Start with an aspartate. It sat on a strand of the target, in a patch that was otherwise mostly greasy, with a second aspartate in the loop just before it. An acid in such a place asks a binder for something polar or positive, while its neighbors ask for a close hydrophobic fit.

The target was a universal stress protein from Dyella, or possibly one domain of it. The binder was a nanobody of 121 residues, numbered sequentially along the chain.

Target sequence: MANRLLVLYDGSADTRRAVEEALELAAEVHASLFVLAIRLEEEAVSAVEVGERLTQDLVGFAHQGTPLGVDVDASYLDAPTPDLLQQILLAHGIDRIIMGRPEGGASRTNTLLLKALHDDCSIPITVVG

Starting nanobody: QVQLVESGGGLVQAGDSLRLSCAASGLRGPLQLMGWFRQAPGREREFVASINIVGKPRYGTDSVKGRFAISRDNAKNTMYLQMNSLKPEDTAVYYCAASEVFLPDSGFDYWGQGTQVTVSS

Backbone model:
């Protein structure tokens, strides 16, 4: 039984929807939620500005968890490698990853996540949306 | 480069309140964890409180008695420590600390130079 769920957030509508669905799932199964915001590499906007915007979003998600009785924790990673992402996943005791279904097909965030899980990480994934 | 600058320390009487501030500059992204430590003369540095990126606090043993409250304002990159009902044993240099990436068992990456808090009886 999952105790701590994780979902990635990159500021897109797809990952925002995934976070919102993860909040509902965490409430249903009485799990905590870890929202990990990432800045994808090589964006035109400055890393500081992206980080500030994503952090503001994370605060909003934590507030959404309160009326649901969901303990929401969060972190931000600036352009992480798959190895760093795997290290964070393992270090924080994640039991299950919630992954959104992209509406436009390809998802750089999902690709990064799957690379982080490929070799030595067997954390189960639940697809939502 | 990241710099942390504390302010708000001073000399007060027992029972008074103080609010410490820690302003961060030179950031390449948001700080994952910010915290306060203190060190009295002849004593080891002591954890007082920390606060993560979404505003969840943690307190050390003395802080759990409800006298201190940590907060942060991400728009200003500033952290605060509200200290109420101060006692002479709270006299110490208070240090601001912060981390850009939070991993369990990692220490804080950046430290301020400290601000003196003196509580007279």

That aspartate was D73, and its loop neighbor was D71. Around them lay strand residues F34, A74, S75, Y76 and L77, and helix residues T55, L58, V59, A62, Q87, I88, A91 and H92. In the starting model, the binder's CDR2 covered the acids: N52 hydrogen-bonded to D73, K56 formed a salt bridge with D71, and I53 and V54 filled the greasy ground beside them. CDR1 reached Y76 through P30 and Q32. CDR3 laid F102, L103 and P104 along the helix carrying Q87 and H92.

Everything here, structures and outcomes alike, came from a prediction model rather than an experiment, and real binding may differ.

## Variant 1: K56→I + F102→T

This pair, one replacement in CDR2 and one in CDR3, scored below the parent sequence, which stayed as it was. Lysine 56 had held D71 by a salt bridge; isoleucine made only faint contact with the target's V72. At 102, phenylalanine had rested on H92, whereas threonine touched S75 and made a backbone hydrogen bond to H92. A likely reason is that an uncharged side chain could not answer D71, though the pair does not separate the two effects.

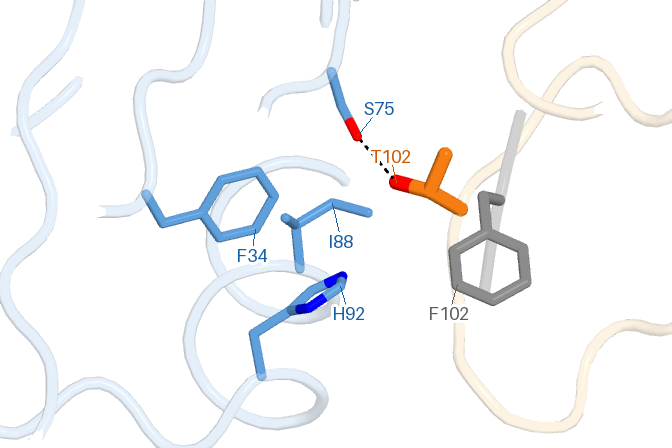
F102→T, with the old side chain in gray, the new one in orange and target residues F34, S75, I88 and H92 in blue. Here and below, any dashes link polar atoms that lie close in one sampled model; a bond that most other predictions lack is treated as absent in the text.

## Variant 2: R28→T + F102→Y

Computed binding went up by a wide margin, and this pair became the new parent sequence. In CDR1, residue 28 had only grazed the target's V48, and it still did as threonine. The visible change was in CDR3. Phenylalanine 102 had touched H92 alone; tyrosine reached F34, D73, S75 and H92, hydrogen-bonded to D73, and added a backbone hydrogen bond to H92. Tyrosine is phenylalanine plus a hydroxyl, so it probably kept the aromatic contact while offering D73 a polar partner.

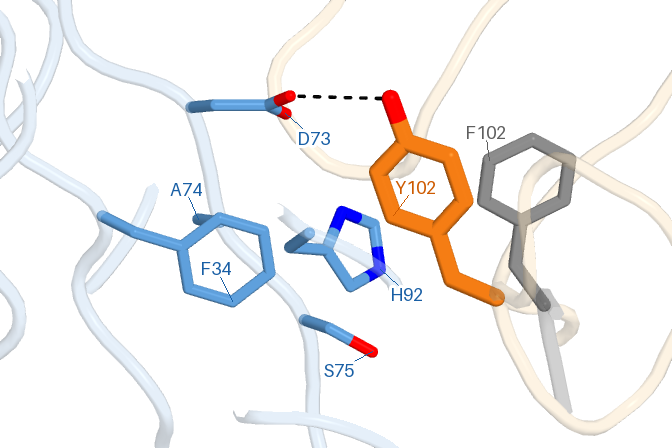
F102→Y beside target residues F34, D73, A74, S75 and H92.

## Variant 3: K56→L + Y102→F

With both replacements in place, the design scored far below the parent sequence and was set aside. Lysine 56 had bridged to D71, and tyrosine 102 had held D73 and H92. For leucine 56 and phenylalanine 102 the model gave no placement it trusted, so no new contacts can be compared. What can be said is that the pair removed a charge and a hydroxyl from the side facing the two acids, which may have contributed.

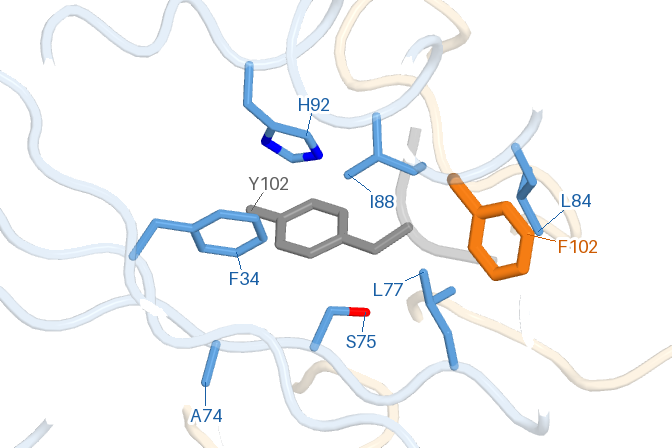
Y102→F, drawn with target residues F34, A74, S75, L77, L84, I88 and H92.

## Variant 4: P30→T + V54→I

This combination was predicted to strengthen binding, by a clear but not dramatic step, and it became the parent sequence. In CDR1, proline 30 had touched G51 and Y76; threonine kept no steady contact. In CDR2, valine 54 had sat against L58, V59, A62 and A74, and isoleucine kept most of that while trading A62 for D73. Isoleucine's extra carbon may have filled the greasy pocket better, but the threonine came along with it and could have shared in the gain.

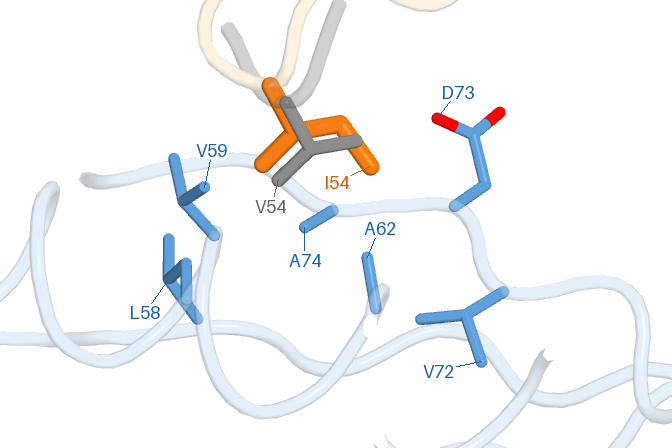
V54→I against target residues L58, V59, A62, V72, D73 and A74.

## Variant 5: T30→S + Q32→E

Two CDR1 replacements, and computed binding went down; the parent sequence held. Serine 30 only brushed Y76. Glutamate 32 kept every contact glutamine had made: the hydrogen bond to S75, the one to the backbone of Y76, and the contact with Y76 itself. The contacts therefore do not explain the drop. One possibility is charge, since glutamate brought a negative group to a site that already held D71 and D73.

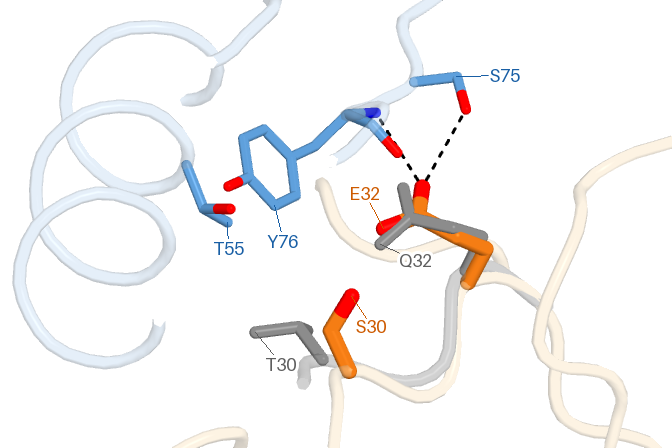
T30→S and Q32→E near target residues T55, S75 and Y76.

## Variant 6: G29→F + I54→V

The design scored below its parent sequence and was not carried forward. On paper, phenylalanine 29 was a gain: glycine had touched nothing steadily, and the new ring in CDR1 met A47, V48, Y76 and D78. Meanwhile residue 54 went back to valine, regaining A62 and giving up D73. More contact did not mean better predicted binding here, and the contacts do not say which replacement was to blame.

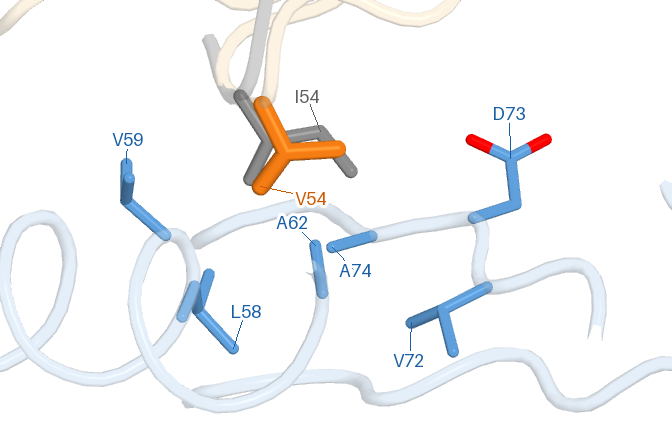
I54→V with target residues L58, V59, A62, V72, D73 and A74.

## Variant 7: Y102→H + L103→Y

Both replacements fell in CDR3, and together they were predicted to weaken binding severely, so the parent sequence stayed. Tyrosine 103 looked productive, keeping leucine's contacts with Q87 and I88 while adding A91 and a hydrogen bond to Q87. Histidine 102, however, left F34, D73, S75 and H92 for L77 and the backbone of Y76, and K56 lost its contact with D73. The new contacts on the helix apparently did not repay what was lost around D73.

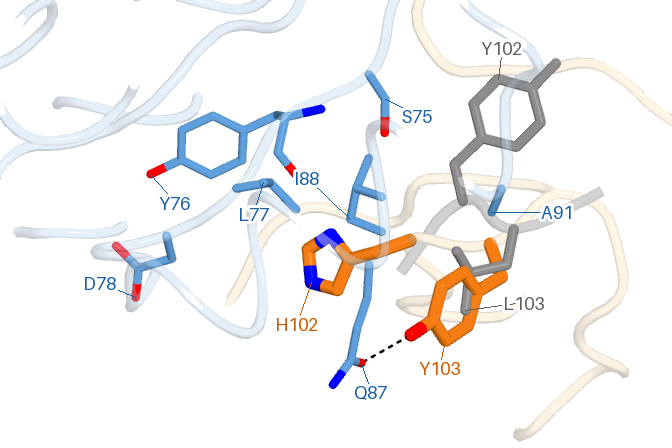
Y102→H and L103→Y among target residues S75, Y76, L77, D78, Q87, I88 and A91.

## Variant 8: I53→L + K56→Q

Here, in CDR2, the computed score fell a long way, and the parent sequence was kept. Leucine 53 touched T55 and S75 just as isoleucine had. Lysine 56 had bridged to D71 and lain against D73, despite a like charge nearby at the target's R4; glutamine hydrogen-bonded to the backbone of V72 instead. Losing the positive charge beside two acids is the likelier cause, although the leucine was not tested alone.

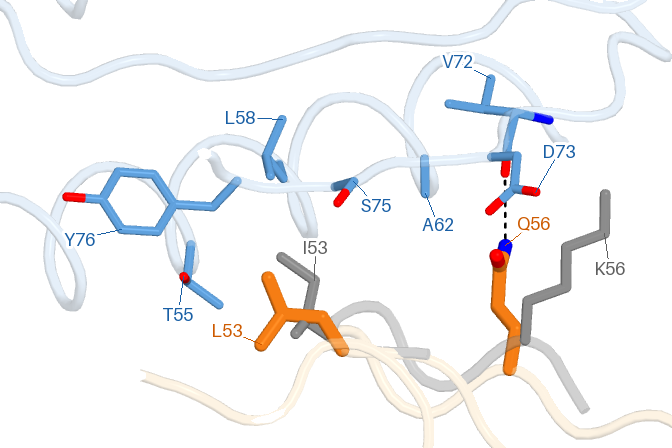
I53→L and K56→Q near target residues T55, L58, A62, V72, D73, S75 and Y76.

## Variant 9: Q32→Y + Y102→H

Far below the parent sequence: that was the prediction for this CDR1 and CDR3 pair, which went no further. Glutamine 32 had hydrogen-bonded to S75 and to the backbone of Y76; tyrosine there merely touched S75. Histidine 102 kept H92 but lost F34, S75 and D73, and K56 also came away from D73. The shared theme was lost polar contact, which may explain the drop without dividing it between the two positions.

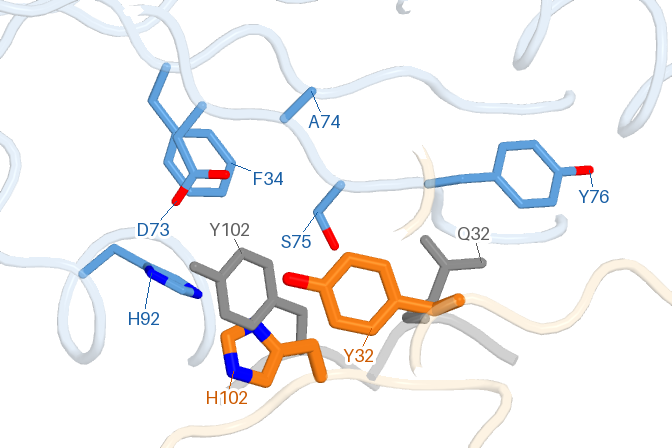
Q32→Y and Y102→H with target residues F34, D73, A74, S75, Y76 and H92.

## Variant 10: N52→S + I53→L

These neighboring CDR2 replacements sent computed binding sharply down, and the parent sequence remained. Asparagine 52 had hydrogen-bonded to D73, but serine made only slight contact with it. Leucine 53 kept T55 and lost S75. Serine is shorter than asparagine, so it may simply have fallen short of the acid; the leucine could have added to the damage.

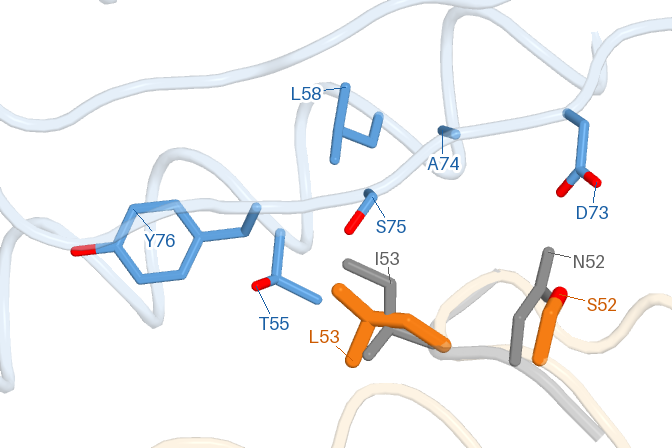
N52→S and I53→L by target residues T55, L58, D73, A74, S75 and Y76.

## Variant 11: I54→V + V101→T

The pair was predicted to weaken binding, though not drastically, and was dropped. Valine 54 again exchanged D73 for A62. In CDR3, valine 101 had lightly met L77, L84 and I88; threonine met only I88, and lightly. I53 gained a contact with A74. Both replacements trimmed greasy surface at a largely greasy patch, which would fit a modest loss.

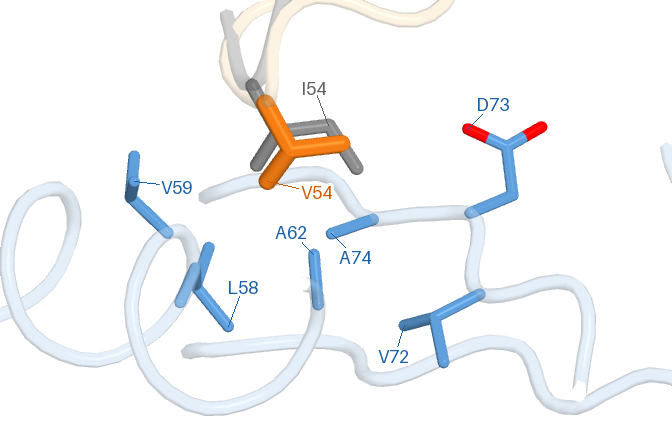
I54→V beside target residues L58, V59, A62, V72, D73 and A74.

## Variant 12: I54→V + Y102→F

This one scored far below the parent sequence, which stayed in place. Valine 54 made its familiar swap of D73 for A62. Phenylalanine 102 touched only H92, having lost F34, S75 and both its contact and its hydrogen bond with D73. K56 also left D73, and L103 left Q87. As the earlier pairs with valine 54 had fallen less far, the missing hydroxyl at 102 probably accounted for much of the drop.

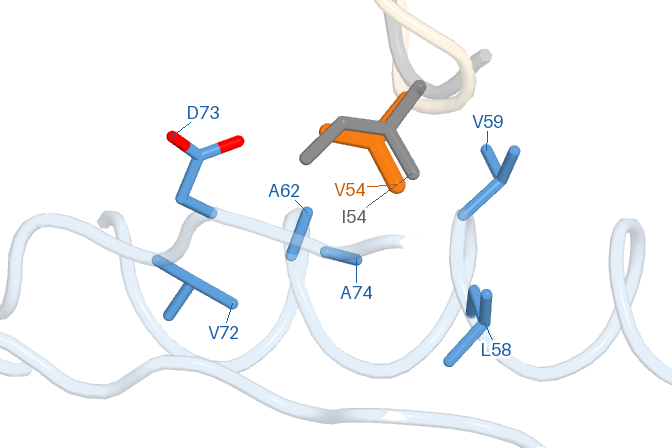
I54→V with target residues L58, V59, A62, V72, D73 and A74.

## Variant 13: K56→R + Y102→F

Again the computed score dropped steeply, and the parent sequence was retained. Arginine 56 did well by its contacts, forming salt bridges with both D71 and D73, and T30 picked up Y76. Phenylalanine 102 was left with H92 alone. A second salt bridge evidently did not make up for the loss, which points toward the tyrosine hydroxyl without proving arginine harmless.

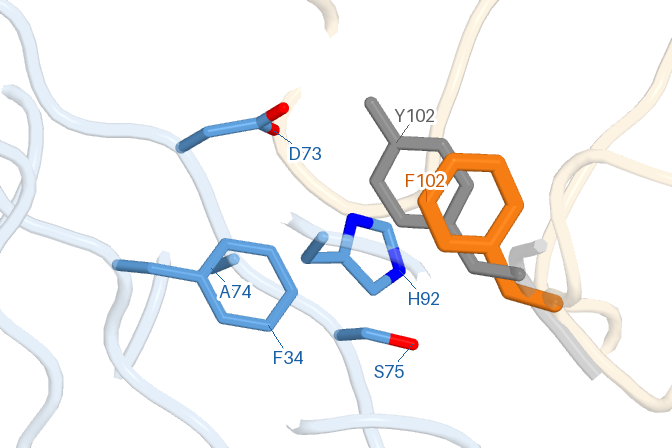
Y102→F near target residues F34, D73, A74, S75 and H92.

## Variant 14: K56→V + Y102→Q

Predicted binding was much weaker with this pair, and it was not carried forward. The model settled on no reliable position for valine 56 or glutamine 102, so the contacts cannot explain the result. Still, the pair gave up lysine's charge and tyrosine's ring together, and either loss might have mattered.

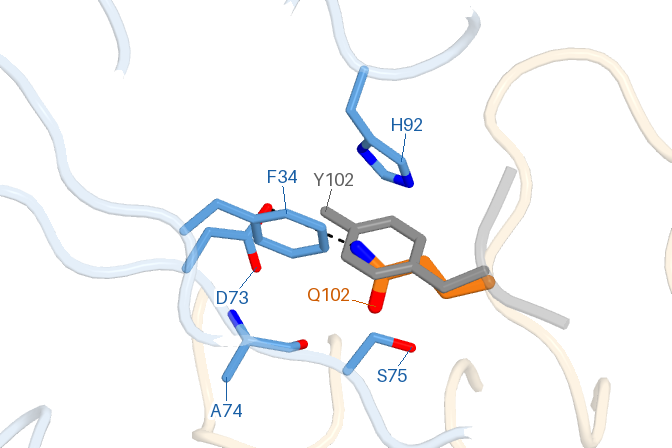
Y102→Q among target residues F34, D73, A74, S75 and H92.

## Variant 15: K56→R + Y102→L

The parent sequence stayed well ahead of this variant in the computed ranking. Arginine 56 once more bridged to D71 and D73. Leucine 102 was far from idle: it touched S75, L77, I88 and H92 and kept the backbone hydrogen bond to H92. But F34 and D73 were gone from its contacts, T30 gained Y76, and Q32 lost its contact there. Leucine has neither ring nor hydroxyl, so greasy contact alone was probably a poor substitute.

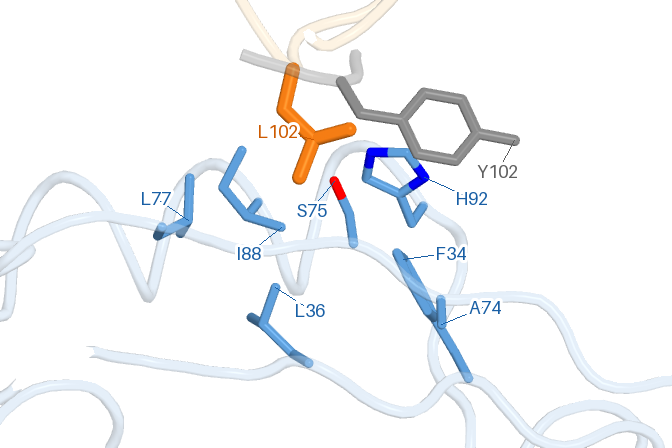
Y102→L against target residues F34, L36, A74, S75, L77, I88 and H92.

## Variant 16: T28→F + Y102→G

Computed binding collapsed relative to the parent sequence, which was kept. Residue 28 had no steady contact as threonine and none as phenylalanine. Glycine 102 only skimmed H92, and K56 lost D73. With no side chain at 102 to reach the strand, the loss most likely arose there, though phenylalanine 28 cannot be cleared entirely.

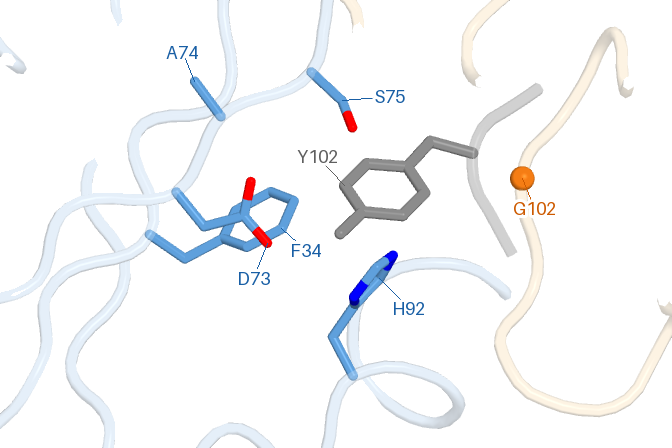
Y102→G by target residues F34, D73, A74, S75 and H92.

## Variant 17: Q32→D + P104→Y

A large predicted loss followed this CDR1 and CDR3 pair, and the parent sequence stood. Aspartate 32 still hydrogen-bonded to S75 and to the backbone of Y76. Tyrosine 104 met A91 and H92 more weakly than proline had. T30 gained Y76 and V101 gained L77, but K56 lost D73, and Y102 lost its close contacts with F34 and D73. An added negative charge near the target's acids may have hurt, as may the bulkier residue at 104.

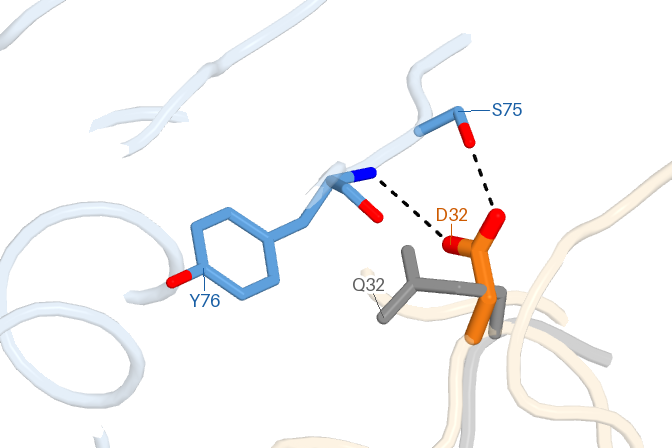
Q32→D with target residues S75 and Y76.

## The design left standing

The best design was the parent sequence set by variant 4. It carried R28→T, P30→T, V54→I and F102→Y, and was predicted to bind far better than the starting nanobody.

Final nanobody: QVQLVESGGGLVQAGDSLRLSCAASGLTGTLQLMGWFRQAPGREREFVASINIIGKPRYGTDSVKGRFAISRDNAKNTMYLQMNSLKPEDTAVYYCAASEVYLPDSGFDYWGQGTQVTVSS

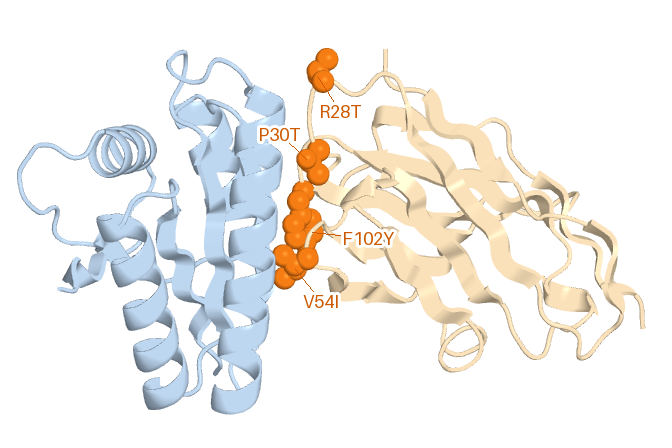
The whole final complex, with the target in pale blue, the binder in pale orange and the side chains that differ from the start as orange spheres.

## What this target wants from a binder

The predictions favored a tyrosine at 102 above all, one that could lie against F34 and H92 while hydrogen-bonding to D73. Phenylalanine, histidine, leucine, glutamine and glycine all came with large losses there, though always alongside a second replacement.

At 56, they favored a positive charge facing D71 and D73. Lysine was the safe choice; the uncharged replacements all came in losing pairs, and arginine was tried only when tyrosine 102 was also gone, so it remains open. Asparagine at 52 suited D73, with serine the only alternative tried.

For the greasy patch around L58, V59 and A74, isoleucine at 54 was favored over valine, and isoleucine at 53 over leucine, both on paired evidence. Glutamine at 32 matched S75 and the backbone of Y76. Acids there are best avoided: they kept those hydrogen bonds and still came with losses. Leucine 103 and proline 104 served the helix, and the tyrosines tried there appeared only in losing pairs. Positions 28 and 30 made little contact, and threonine was acceptable at both.

The wider lesson is to satisfy the two acids first, then fit the greasy surface closely, and not to trust a longer list of contacts by itself.